# A minibinder for ATP synthase subunit delta

A phenylalanine lies in the middle of this site, among aliphatic side chains, with a glutamate one helical turn away and an arginine on a nearby loop. The target is ATP synthase subunit delta from a Marinimicrobia bacterium, possibly just one domain of it, and the binder has 65 residues. Every structure and effect here is a prediction rather than a measurement, and real binding may differ.

Target sequence: MKKNREVNKYVGAVFAVAEKSGQLSEVSLHLNTLLMMYKTSPELRLFLQSRRISLENKSKILQVVLKDVLSEFGFELLFQLLNDGRVQLLEEIIKRVQFLIDSKSGAMKITVSTTSPLNDNELDDLVSGIEKKLEKKIEMETIVDPDILGGVKFRIGNTIIDGSIATRLQKLGATLYQ

Starting binder: MSLPTFVFGLATYYISSKGDDSEEIFEIILRFVKRNPSPKTIEEVAKSAGMSPDELKEKVKEVSQ

Each round makes one or more swaps in the template, the best design so far, and is compared with it. Swaps always name binder residues.

## The binder's helices

Is Lys47Arg, in helix 3, a better binder than the template? No, the two are predicted to be on par, and the template stays. Neither lysine nor arginine makes steady contact with the target, and the positive charge is kept.

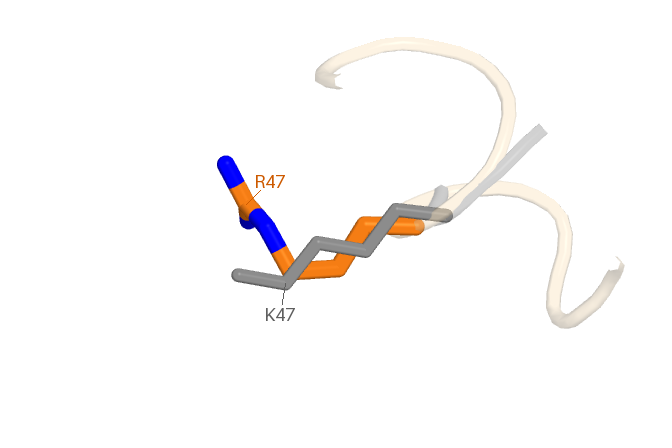
Lys47Arg, with the old side chain gray and the new one orange; target residues, blue in close-ups, are too distant to be drawn here. Only one of the repeated predictions is pictured each time, with dashes for its possible hydrogen bonds; some don't hold up in repeat predictions, and the text doesn't count them.

Does Leu10Met, in helix 1, improve, impair or maintain binding? It likely impairs it severely, and is dropped. Leu10 packs against the target's Phe47, whereas the methionine version has no reliable predicted pose. A compact, branched side chain may fit this ring better than a longer, more flexible one.

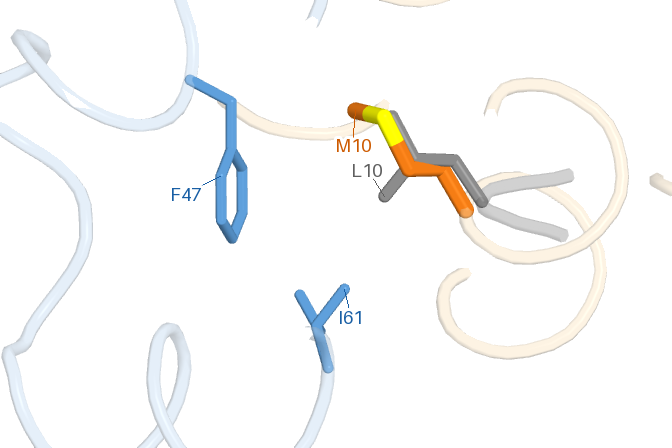
Leu10Met with the target's Phe47 and Ile61.

What is the effect of Phe32His, in helix 2? Negative, by prediction, so phenylalanine stays. Phe32 rests on the target's Glu43, but with histidine the binder's placement becomes uncertain. Glutamate has a hydrocarbon stem beneath its charge, which a smaller, more polar ring may cover less well.

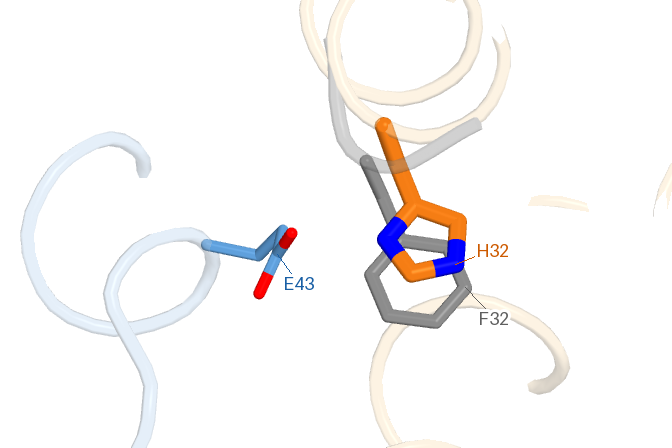
Phe32His with the target's Glu43.

## Around the target's Ser41 and Glu43

What happens with Leu3Glu/Leu30Ala? Predicted binding increases, and this becomes the template. In the binder's opening loop, Leu3 packs on the target's Ser41, while Glu3 only grazes Thr40 and Ser41. Position 30, in helix 2, has no steady target contact either way, and the binder's Phe6 loses touch with the target's Leu66. These contacts do not explain the gain, and neither swap can be credited alone.

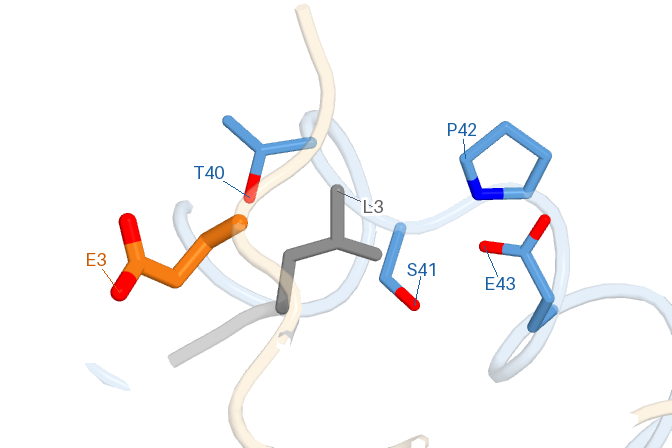
Leu3Glu with the target's Thr40, Ser41, Pro42 and Glu43.

Does Glu24Gln/Phe32Leu, both in helix 2, leave affinity intact? No, predicted affinity drops, and the pair is discarded. Gln24 keeps the hydrogen bond to the target's Ser50 and the packing on Arg52 and Ile53, but being neutral it loses the salt bridge to Arg52.

Leu32 still touches the target's Glu43, yet the binder's Val7 and Ile28 come off that residue, and its Glu3 brings a like charge close. New packing by the binder's Met1 and Leu10 apparently does not compensate. Either swap could be responsible.

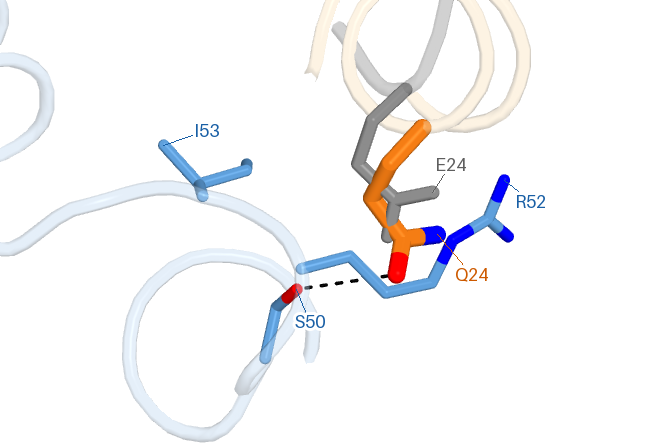
Glu24Gln with the target's Ser50, Arg52 and Ile53.

Does Phe32Met tend to improve or spoil binding? It is predicted to spoil it badly, so the template stands. The ring that lies on the target's Glu43 is gone, and no dependable pose emerges. Methionine is hydrophobic too, so together with the histidine and leucine results this suggests a need for a broad, rigid, nonpolar face.

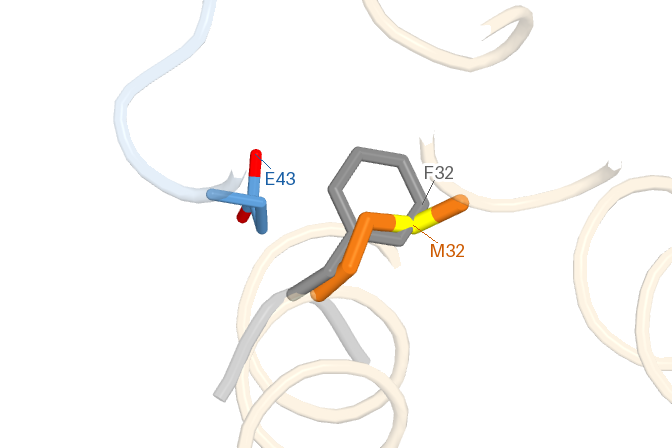
Phe32Met with the target's Glu43.

Is Glu3Thr/Phe6Met a better binder than the template? No, it is predicted to be far poorer and is set aside. Glu3 only brushes the target's Thr40 and Ser41, but Phe6, in helix 1, nestles among Glu43, Leu44, Phe47 and Val65. The variant cannot be placed with confidence. Losing that ring is the likelier cause, though the swaps are not tested separately.

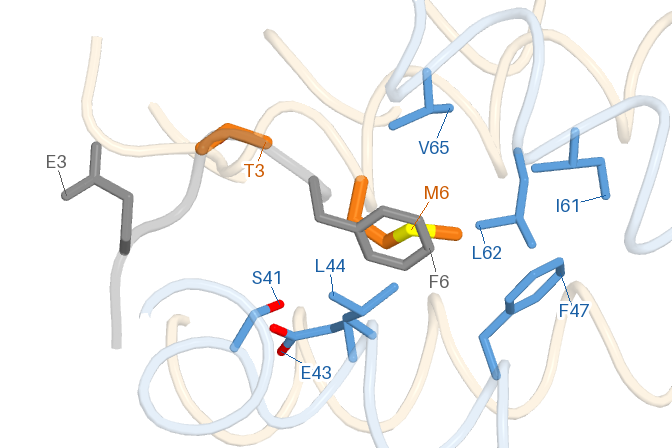
Glu3Thr/Phe6Met with the target's Ser41, Glu43, Leu44, Phe47, Ile61, Leu62 and Val65.

## The target's Ile61 helix and Arg52 loop

Does Tyr13Leu, in helix 1, improve, impair or maintain binding? It likely impairs it, so tyrosine stays. Both side chains pack on the target's Ile61 and Val64, although the larger ring may cover them more fully. Elsewhere, the binder's Met1 reaches the target's Val69, and its Glu3 nears the like-charged Glu43.

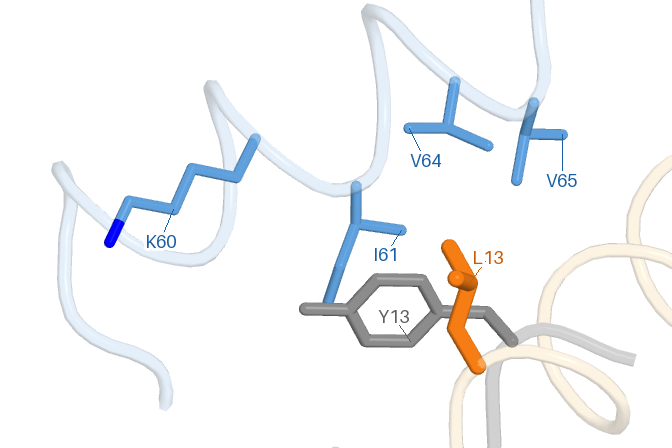
Tyr13Leu with the target's Lys60, Ile61, Val64 and Val65.

What is the effect of Val7Leu/Asp21Leu? The predicted effect is negative, and neither is kept. Val7, in helix 1, packs on the target's Glu43. Asp21, in helix 2, lies against Ile53 and Asn57 and hydrogen-bonds to Asn57 and the backbone of Ser54. The variant's pose is uncertain. Leucine's side chain cannot make those bonds, and it may be too bulky at position 7, but the two effects cannot be separated.

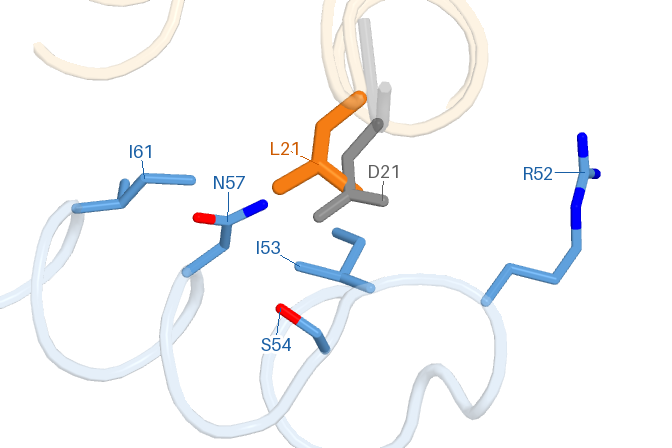
Asp21Leu, laid onto the earlier design's pose, with the target's Arg52, Ile53, Ser54, Asn57 and Ile61.

What happens with Glu27Asp, in helix 2? Predicted binding stays put, and so does the template. Glu27 forms a salt bridge with the target's Arg52, which the shorter aspartate scarcely reaches. That bridge seems to contribute little, perhaps because water competes for surface charges.

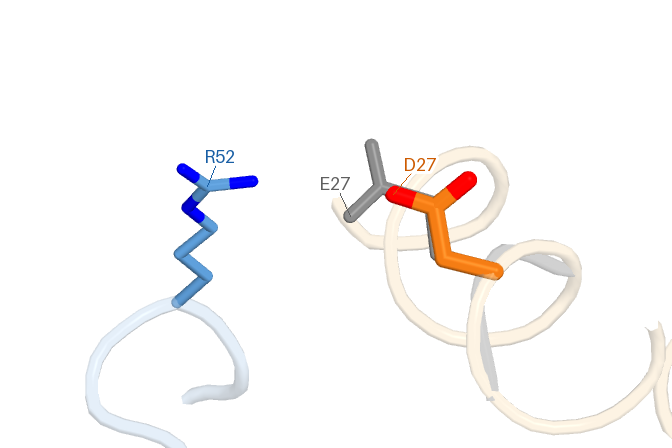
Glu27Asp with the target's Arg52.

Does Val7Arg leave affinity intact? No, it is expected to drop, so valine remains. Val7 packs on the target's Glu43, but despite its opposite charge, arginine finds no steady target contact. The binder shifts, and its Asp21 gains a hydrogen bond to the target's Ser54. Position 7 may have room only for a small side chain, which would also fit the leucine result.

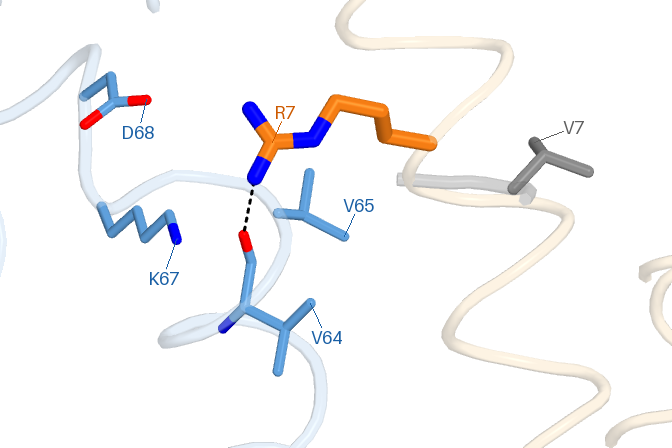
Val7Arg, with the old binder laid onto the new pose, and the target's Val64, Val65, Lys67 and Asp68.

Does Glu3Gln/Glu24Gly tend to improve or spoil binding? It seems to do neither in the prediction, and the template is unchanged. Gln3 settles onto the target's Thr40 and Ser41, which Glu3 only skims. Gly24 gives up the hydrogen bond to Ser50, the salt bridge to Arg52 and most packing on Arg52 and Ile53. The binder's Glu23 now pairs with Arg52, so gains may be offsetting losses.

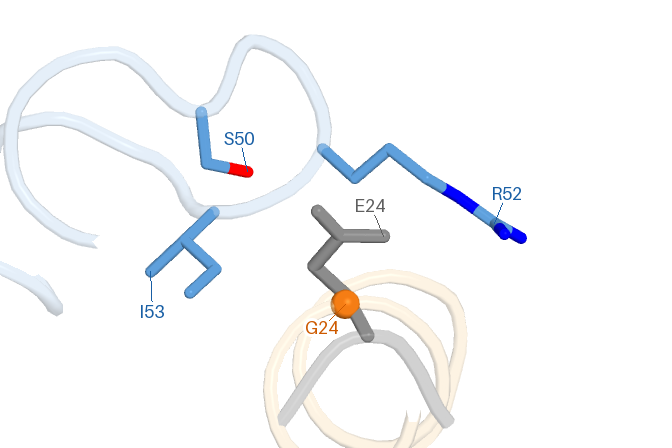
Glu24Gly with the target's Ser50, Arg52 and Ile53.

## The binder's opening loop and helix 2

Is Ser2Leu, in the opening loop, a better binder than the template? Yes, by prediction, and it becomes the new template. Serine has no steady target contact, whereas leucine packs on the target's Met37. Covering that hydrophobic side chain plausibly extends the interface, and the gain comes even though the binder's Glu3 moves near the target's Glu43.

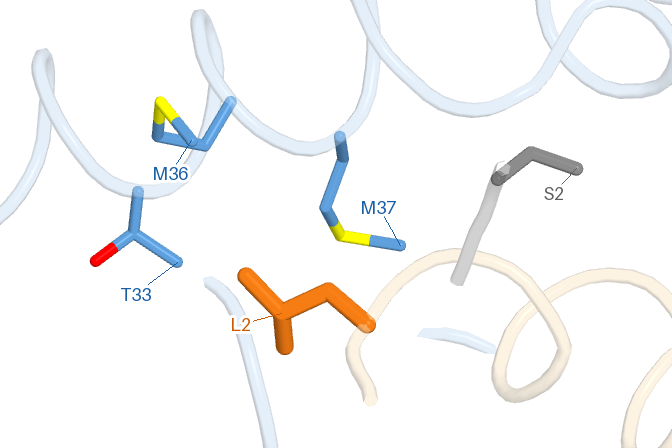
Ser2Leu, with the old binder laid onto the new pose, and the target's Thr33, Met36 and Met37.

Does Ile25Leu, in helix 2, improve, impair or maintain binding? It likely improves it, and is carried forward. Isoleucine packs on the target's Ile61, while leucine keeps that contact and also reaches Phe47. The two are the same size, but leucine branches farther from the backbone, which probably suits the space between these residues.

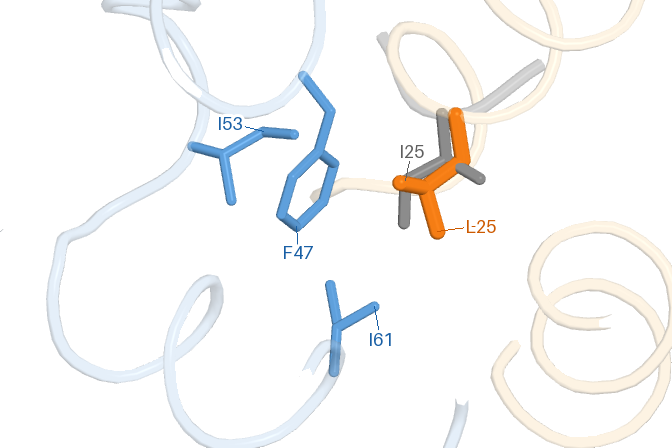
Ile25Leu with the target's Phe47, Ile53 and Ile61.

What is the effect of Glu24Ile/Asn36His? Positive, as predicted by the computation, and both join the template. Ile24 loses the polar bonds to the target's Ser50 and Arg52 but still packs on Arg52 and Ile53. The binder's Asp21 trades packing on Ile53 for Asn57. Position 36, in a loop, has no steady target contact before or after. Isoleucine may suit Ile53 and the arginine's hydrocarbon stem, though its contribution is not isolated.

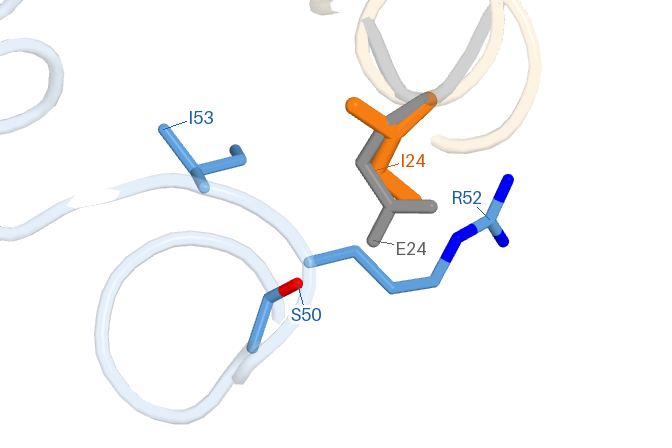
Glu24Ile, with the old binder laid onto the new pose, and the target's Ser50, Arg52 and Ile53.

What happens with Glu3Pro? Predicted binding decreases, so glutamate stays. In this template Glu3 packs on the target's Thr40. Proline makes no steady contact, and the binder's Thr5 also comes away from the target's Met37. Its rigid backbone may bend the loop away from the surface.

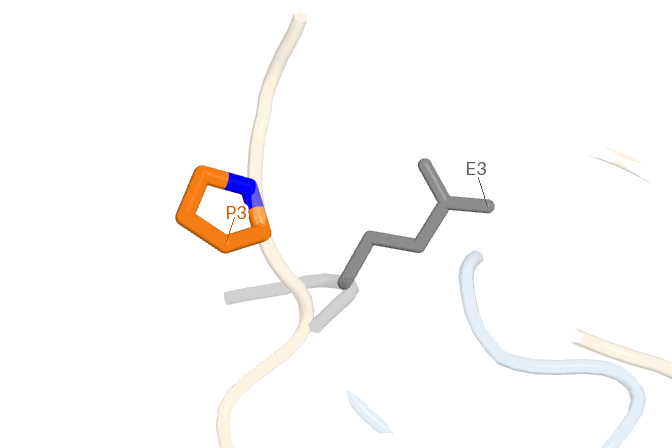
Glu3Pro, with the old binder laid onto the new pose and no target residue near enough to be drawn.

## What the target wants

The best design carries Ser2Leu/Leu3Glu/Glu24Ile/Ile25Leu/Leu30Ala/Asn36His. It is predicted to bind far better than the starting binder, with a confidently modelled interface.

Its sequence: MLEPTFVFGLATYYISSKGDDSEILFEIIARFVKRHPSPKTIEEVAKSAGMSPDELKEKVKEVSQ

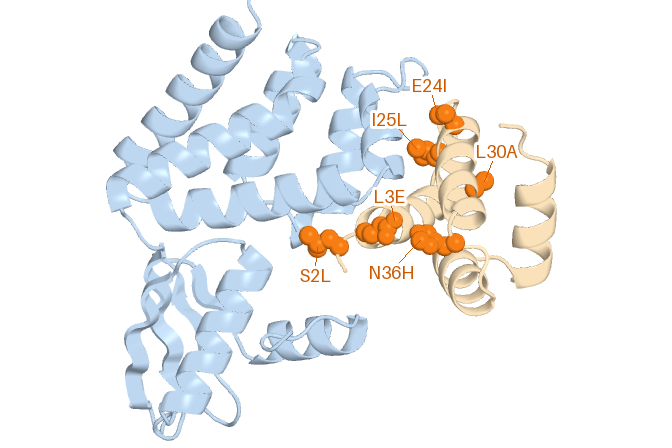
The whole final complex, with the target pale blue, the binder pale orange and side chains that differ from the start as orange spheres.

The predictions favor hydrophobic cover over the target's Phe47, Ile61 and the stem of Glu43. On the binder, that means aromatic rings at 13, 32 and probably 6, a small valine at 7, and leucine at 25. Leucine is also preferred to methionine at 10, although it has no steady target contact in the best design.

At the edges, they favor Leu2 against the target's Met37, Asp21 hydrogen-bonded to Asn57 and Ile24 against Arg52 and Ile53, though the last two are only tested alongside other swaps. The salt bridges from binder positions 24 and 27 to Arg52 look dispensable, while the one from the binder's Arg35 to Glu43 is untested.

The predictions argue against trading the binder's interface rings for methionine, leucine or histidine, against long side chains at 7, and against proline at 3.